# A minibinder for a Rugosibacter YceI-like protein

A tryptophan in a loop near the target's C-terminus is the landmark of this site, which also takes in a pair of strands and an acidic helical stretch. The target is a lipid/polyisoprenoid-binding YceI-like domain-containing protein from Rugosibacter, and the binder is a 66-residue miniprotein with three helices. All structures and outcomes here are computed by a structure prediction model, not measured in an assay.

Target sequence: MGRFFIFILCMLLNTETWAAVYGPLVIERSSIRFVSKQMGVSVEGGFRRFTGQLNFDPVHPEAARARIDVELASVDAGSTEANDEVVGKDWFFVRQFPTARFDIRHVKALGNGQFEMQGALTIKNVTQDMVTKASFHQEAGLGIFAGGFTLKRLAFGIGEGAWGDPSTVADEVKVNFVLAAKPSIAKSNP

Starting binder: MDDDDIDDFFARRRGFRNPRMRRILKTLHKILEALESNGDDNPDEIKEAKRYRFKIMFRVLREARQ

Computed backbone of the complex, before any changes:
Amino acid sequence: MGRFFIFILCMLLNTETWAAVYGPLVIERSSIRFVSKQMGVSVEGGFRRFTGQLNFDPVHPEAARARIDVELASVDAGSTEANDEVVGKDWFFVRQFPTARFDIRHVKALGNGQFEMQGALTIKNVTQDMVTKASFHQEAGLGIFAGGFTLKRLAFGIGEGAWGDPSTVADEVKVNFVLAAKPSIAKSNP
Amino acid sequence: MDDDDIDDFFARRRGFRNPRMRRILKTLHKILEALESNGDDNPDEIKEAKRYRFKIMFRVLREARQ
């Protein structure tokens, strides 16, 4: 009786550390936001529609792969007028370049749930290597990835012509993300 | 941001001949400073001031080439 009860309790305790591979994004629990400075004034924006294909095993993080595709027409730049301008020819030119893409090629564990991610960012047919850091933790059965990076918009041709002066709109844009992902593979109990 | 940043913006747009827009941007800057010094007490007013500031900037940039 006691030996059987102890065995059952140990099995129940062991199930609380199920290893999962995180894959599909939960867009409703995810965000991609940015901060732009316009003559010294910070203006926050974001994208409402994006998709992701992740393969992240917290036990083998260096094998992780990720691709995030952002629908640029979903931008919220703070007003209807700003949104109409930034989808246009001088900015994203969404009619020709509807998607921004970030591909993660390398992940390095830094300890304490922190990771360095190396990948490629493509906007307006310009691709640049990017390094970013992200934290990972589990919350309510989801894997939560949070991090950020800074990009230089003029290198991608974002905000050209009359907007090309970085004293009008700063060249550096801070990007912050929170990506919530579901488990895609549950670990089998022995 | 200060008045020098706004003055530089207009100095680089030599084709723009509407001095009222310079005064409006300087006034909006002072309004934003006052609203932001009150912390988050005025979030809708801050957002609206930023929206209007963008519209003025856009108009200046468009008209500077005419």

Each design adds mutations to the current lead and is compared with it. The starting binder, which the model cannot place on the target with confidence, is the first lead.

## Helix 3 and the target's strands

Design 1 combines L25K in binder helix 2 with R53Y+F58I+L61G in helix 3. None of the old residues has a known contact, since the starting pose is uncertain. The design ranks worse, and its placement is just as unclear. Glycine tends to destabilize a helix and lysine is a poor substitute for a buried leucine, but no contacts are available to test either explanation.

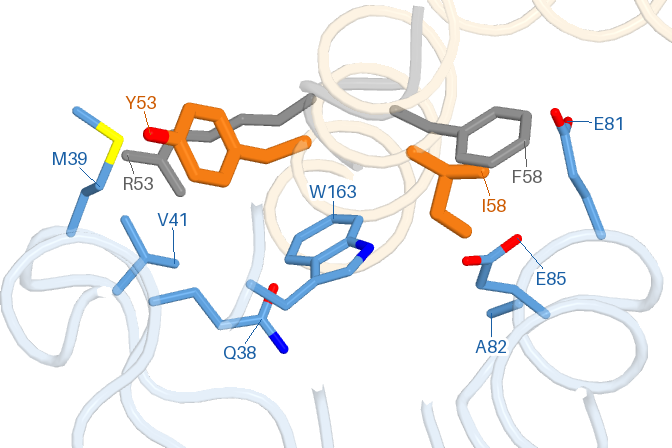
F58I and R53Y near target Q38, M39, V41 and W163, with old side chains in gray, new ones in orange and target residues in blue. The close-ups each come from a single predicted structure, whose polar contacts are dashed; the text follows the consensus of the predictions, so the two can differ.

Design 2 makes only M57I, in helix 3, again at a position with no established partner. Predicted binding is stronger, and this becomes the current lead. The binder now takes a definite position, with I57 against target M39 and W163. Isoleucine is branched and less flexible than methionine, so it may offer these nonpolar side chains a better-defined surface.

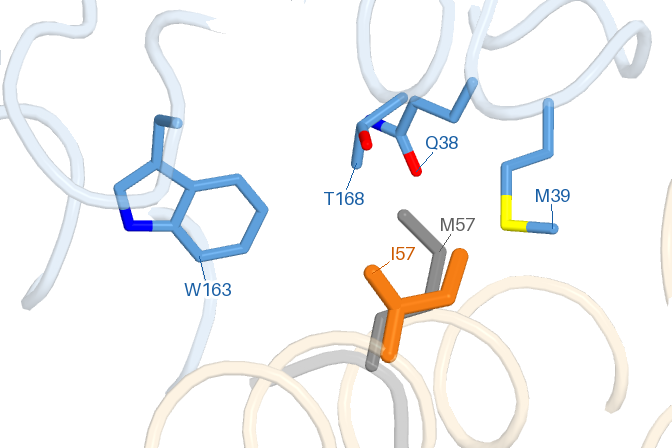
M57I beside target Q38, M39, W163 and T168.

Design 3 is F9Y+R53E+I57A+R65K. In the lead, F9 of helix 1 touches target M39, while R53 hydrogen bonds to the backbone of target Q38 and M39 and lies against V41. I57 meets target M39 and W163, and R65 rests on A162. The predicted effect is strongly negative, and the model can no longer place the binder. Alanine probably leaves a gap at 57, and glutamate cannot donate the hydrogen bonds of R53, though the blame cannot be divided among the mutations.

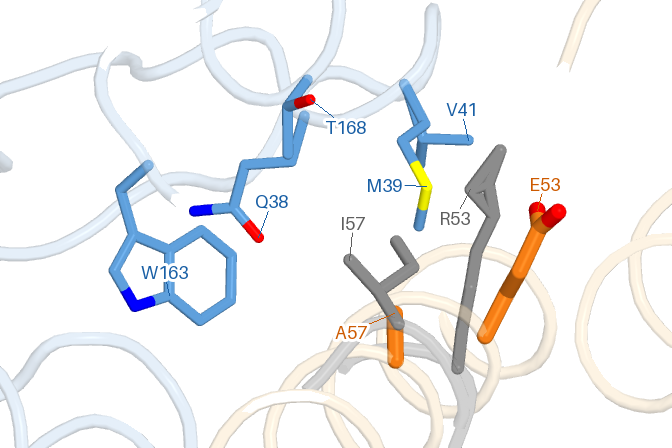
R53E and I57A with target Q38, M39, V41 and W163.

Design 4 is R12N+K50Q. R12, in helix 1, forms a salt bridge with target D165 and a hydrogen bond to S167. K50, in helix 3, lies along target V41 and bonds to the backbone of S42. By the model, this variant is far less likely to bind, and it has no reliable pose. Asparagine is short and neutral, so losing the bridge to D165 is a plausible cause, although R12N is not tested alone.

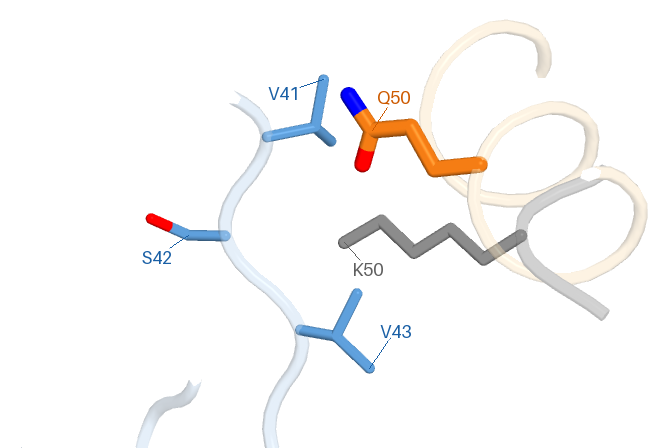
K50Q next to target V41, S42 and V43.

## The end of helix 3 and the flanking contacts

Design 5 carries L61V+R62K near the end of helix 3. L61 touches target A162 and W163, and R62 has no lasting partner. It ranks better and takes over as the current lead. V61 keeps the same neighbors with a smaller side chain, and K62 forms a salt bridge with target E85. The new charge pair may explain the gain, but so may a closer fit of valine against the tryptophan.

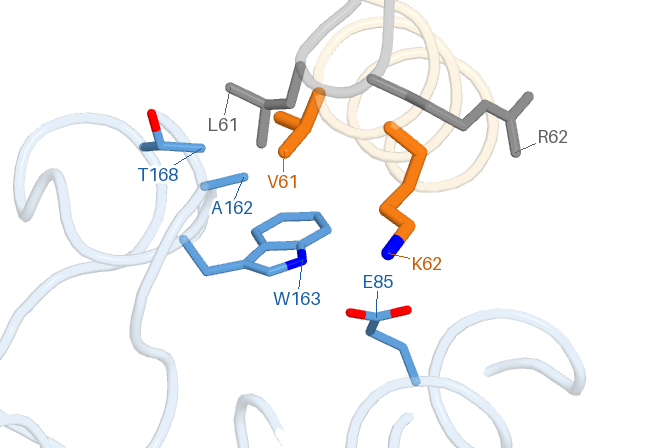
L61V and R62K with target E85, A162 and W163.

Design 6 is R13K+L32M+I57E+K62Y. R13, in the loop after helix 1, hydrogen bonds to target T168, and L32 of helix 2 touches target V41. I57 sits on target M39 and W163, and K62 pairs with E85. Predicted binding is much weaker, with no dependable placement left. A likely culprit is the glutamate at 57, which brings a charge to a nonpolar patch. Tyrosine at 62 also cannot form the salt bridge.

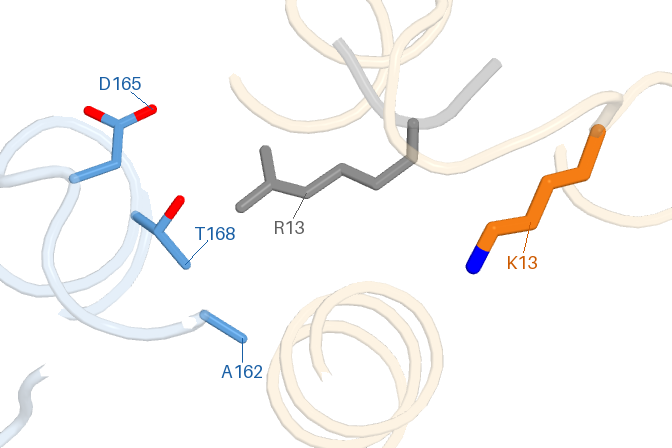
R13K, laid onto the earlier design's pose, near target A162, D165 and T168.

Design 7 introduces E45A+R59L in helix 3, where neither old residue makes a persistent contact with the target. The pair is predicted to be harmless but brings no gain, so the lead stands. The new side chains also stay out of the interface, which probably explains why removing these charges matters so little.

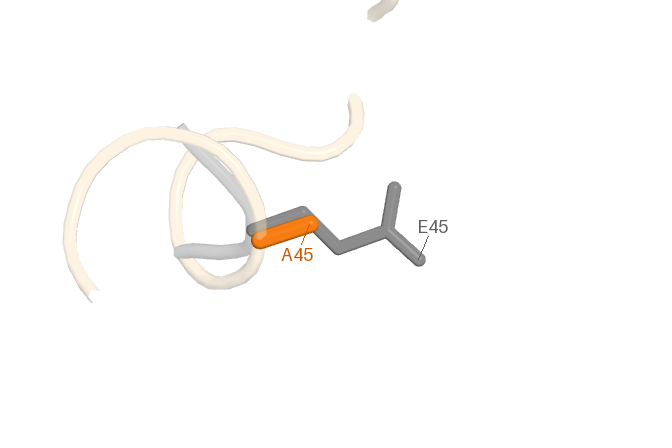
E45A, with no target residue close enough to be drawn.

Design 8 is L32A+R53K+K62S. L32 and R53 both touch target V41, R53 also bonds to the backbone of Q38 and M39, and K62 pairs with target E85. The variant ranks far worse, and its position on the target becomes uncertain. Alanine would cover less of V41 and serine cannot replace the charge pair, so several losses may add up.

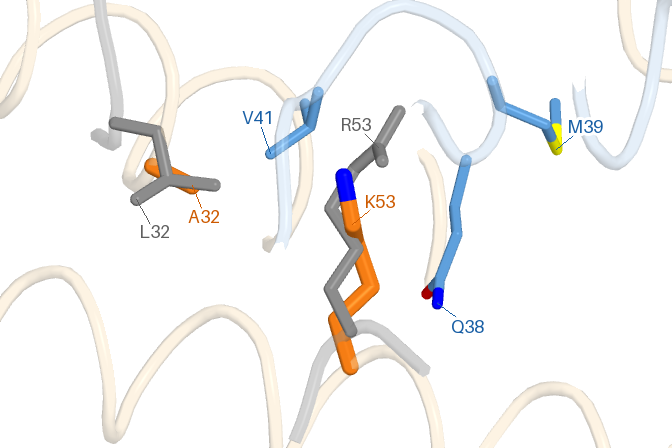
R53K and L32A, laid onto the earlier design's pose, with target Q38, M39 and V41.

Design 9 pairs F9Y+K50R. F9 lies against target M39 and T168, while K50 touches target V41 and bonds to the S42 backbone. These conservative-looking mutations are predicted to be very harmful, and the model loses the pose. F9Y also appears in design 3, which suggests that the added hydroxyl fits poorly, but both times it comes with other mutations.

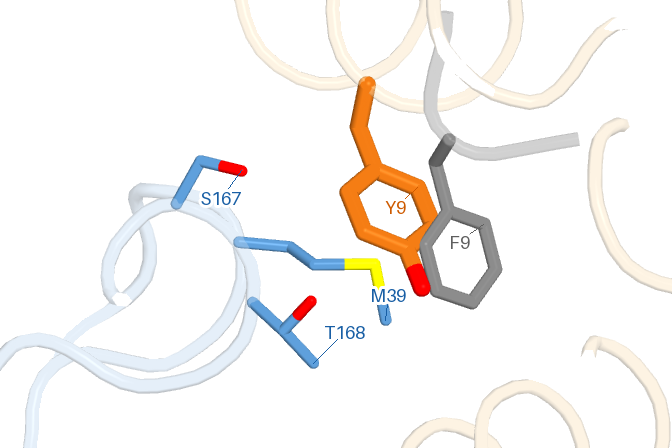
F9Y beside target M39, S167 and T168.

## Along helix 3 and the target's acidic edge

Design 10 is A49V+F54S+K55R, all in helix 3. A49 has no regular target contact, F54 sits among target Q38, A82 and W163, and K55 forms a salt bridge with target E81. The model finds this design far more likely to bind, making it the current lead.

S54 now hydrogen bonds to target Q38, R55 lies against S79 and E81, and V49 stays clear of the target. Elsewhere, binder R51 gains a salt bridge with target D76, I57 reaches Q38 and F58 reaches V86, while K50 loses its bond to the S42 backbone. Replacing the bulky ring at 54 may let the helix settle more closely, though no variant separates this from the other mutations.

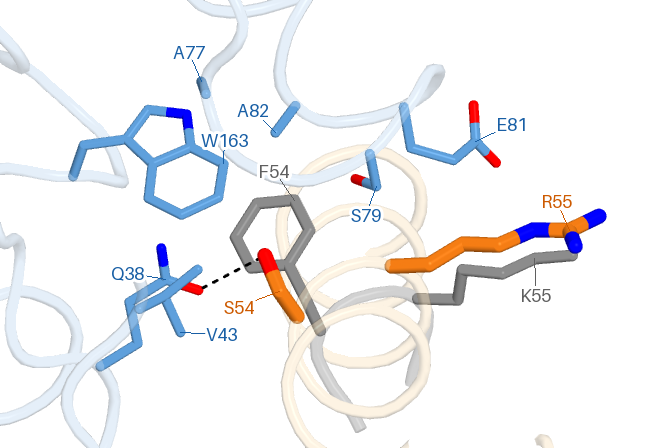
F54S and K55R among target Q38, S79, E81, A82 and W163.

Design 11 is M1I+K50Q+R53I+R65Q. Binder M1 touches target M39, and K50 and R53 touch V41, with R53 still bonded to the backbone of Q38 and M39. R65 rests on target A162 and forms salt bridges with E85 and D90. The predicted effect is positive, and the design becomes the current lead.

I1, Q50, I53 and Q65 retain the contacts with M39, V41 and A162, and Q50 restores the bond to the S42 backbone. The polar links of R53 and R65 disappear, but binder H29 now touches target V41 and bonds to the M39 backbone. R51 loses a bond to the backbone of target G78 and comes close to the like-charged R33. Isoleucine at 53 plausibly suits V41, with H29 taking over some backbone bonding. Since K50Q is tolerated here, R12N looks the likelier problem in design 4, although the backgrounds differ.

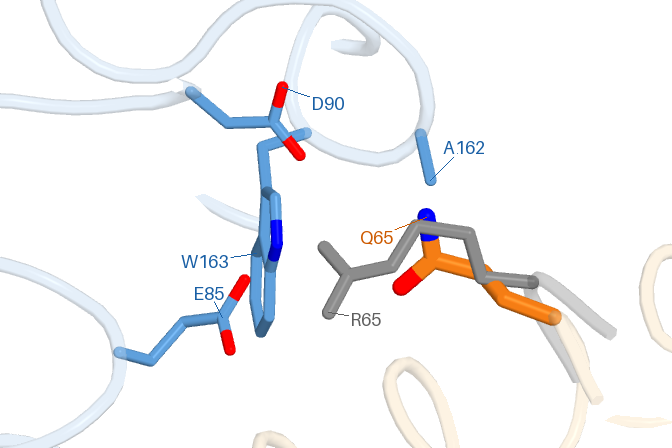
R65Q near target E85, D90, A162 and W163.

Design 12 is K47R+R51K+F58Y in helix 3. K47 pairs with target E44, and R51 pairs with D76 and touches G78, both close to the positive R33 of the target. F58 nestles among target A82, E85, V86, W91 and W163. The design ranks about the same, and the lead is kept. Y58 preserves the ring's contacts, whereas R47 has no stable partner and K51 only grazes G78. Relief from repulsion by R33 may offset the lost salt bridges.

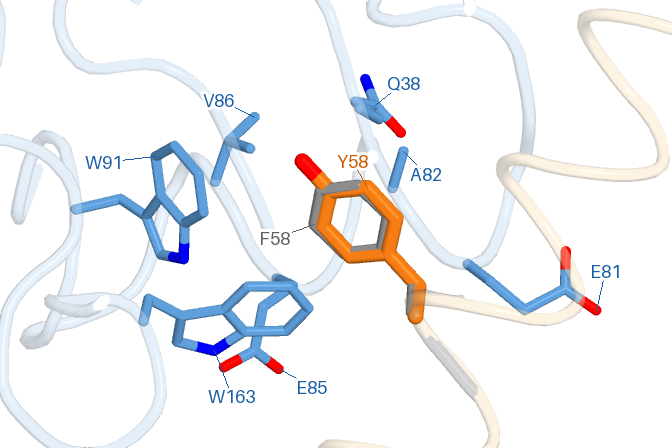
F58Y surrounded by target A82, E85, V86, W91 and W163.

## The binder's loops and helix 1

Design 13 makes D41Q in the loop before helix 3, where the aspartate has no consistent target contact. Predicted binding is essentially unchanged, and the mutation is not carried forward. Q41 finds no partner either, so the charge at this position seems unimportant.

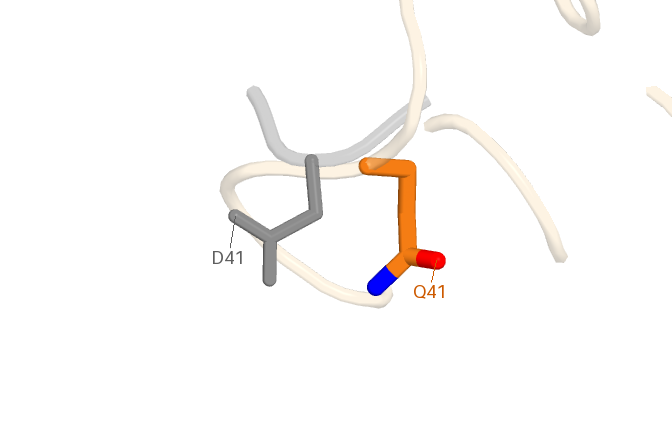
D41Q, with no target residue near enough to be shown.

Design 14 is F9H+Q50R+R51N. F9 touches target M39 and T168, Q50 meets V41 and bonds to the S42 backbone, and R51 pairs with D76 beside G78 and R33. By the model, it is less likely to bind than the lead.

H9 keeps both neighbors and adds a hydrogen bond to T168, and binder R13 gains one to the backbone of target A162. R50 still touches V41 but loses the S42 bond, while N51 retains only G78. Those losses, or a more polar ring against M39, may outweigh the new bonds. Arginine at 50 also appears in design 9, again without being isolated.

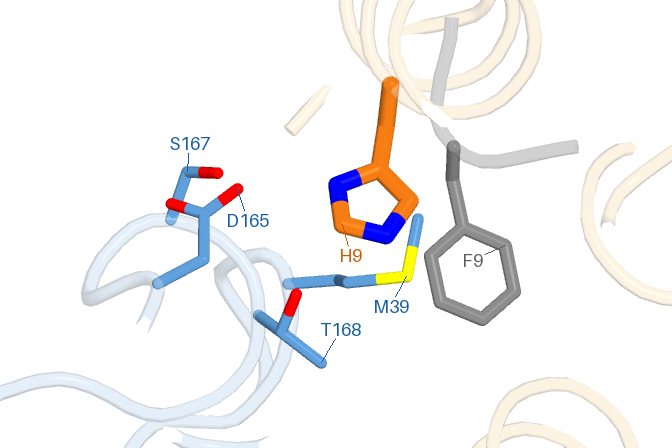
F9H near target M39, D165, S167 and T168.

Design 15 makes R13V, replacing the loop arginine that hydrogen bonds to target T168. The predicted effect is neutral, leaving the lead in place. V13 makes no lasting contact, but binder R12 picks up a bond to T168 and lies against target D165. The neighboring arginine appears to compensate.

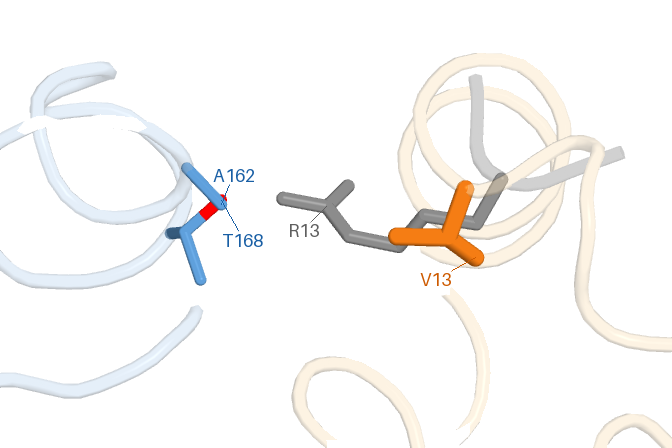
R13V beside target A162 and T168.

## The whole interface

The best design overall is design 11, which accumulates M1I+A49V+K50Q+R53I+F54S+K55R+M57I+L61V+R62K+R65Q. It ranks far better than the start and has a confidently predicted interface.

Final binder: IDDDDIDDFFARRRGFRNPRMRRILKTLHKILEALESNGDDNPDEIKEVQRYISRIIFRVVKEAQQ

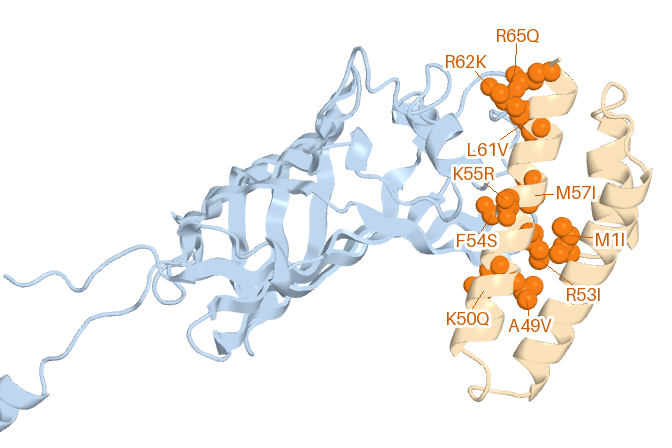
The final complex, with the target in pale blue, the binder in pale orange and the side chains that differ from the start as orange spheres.

The predictions favor a binder that lays a nonpolar face of helix 3 across the target's strands and W163. Isoleucine at 57, against target Q38 and M39, has the clearest support because it is tested alone. The favored arrangement also has an aromatic ring at 58 among target A82, V86, W91 and W163, valine at 61 against W163, and I53 and L32 covering target V41. Phenylalanine at 9 completes the cover of target M39.

Around this core, the predictions favor a small polar residue at 54 for target Q38, and hydrogen-bond partners at 29 and 50 for the backbone of M39 and S42. Positive side chains at 12, 55 and 62 meet target D165, E81 and E85. The salt bridges near target R33 appear less important, and binder positions 13, 41, 45 and 59 tolerate the replacements tried.

The mutations to avoid are alanine or glutamate at 57, tyrosine or histidine at 9, arginine at 50, and those that remove the charge at 12 or 62 or shrink L32. Each appears only alongside other mutations, so these are cautions drawn from combinations with weaker predicted binding.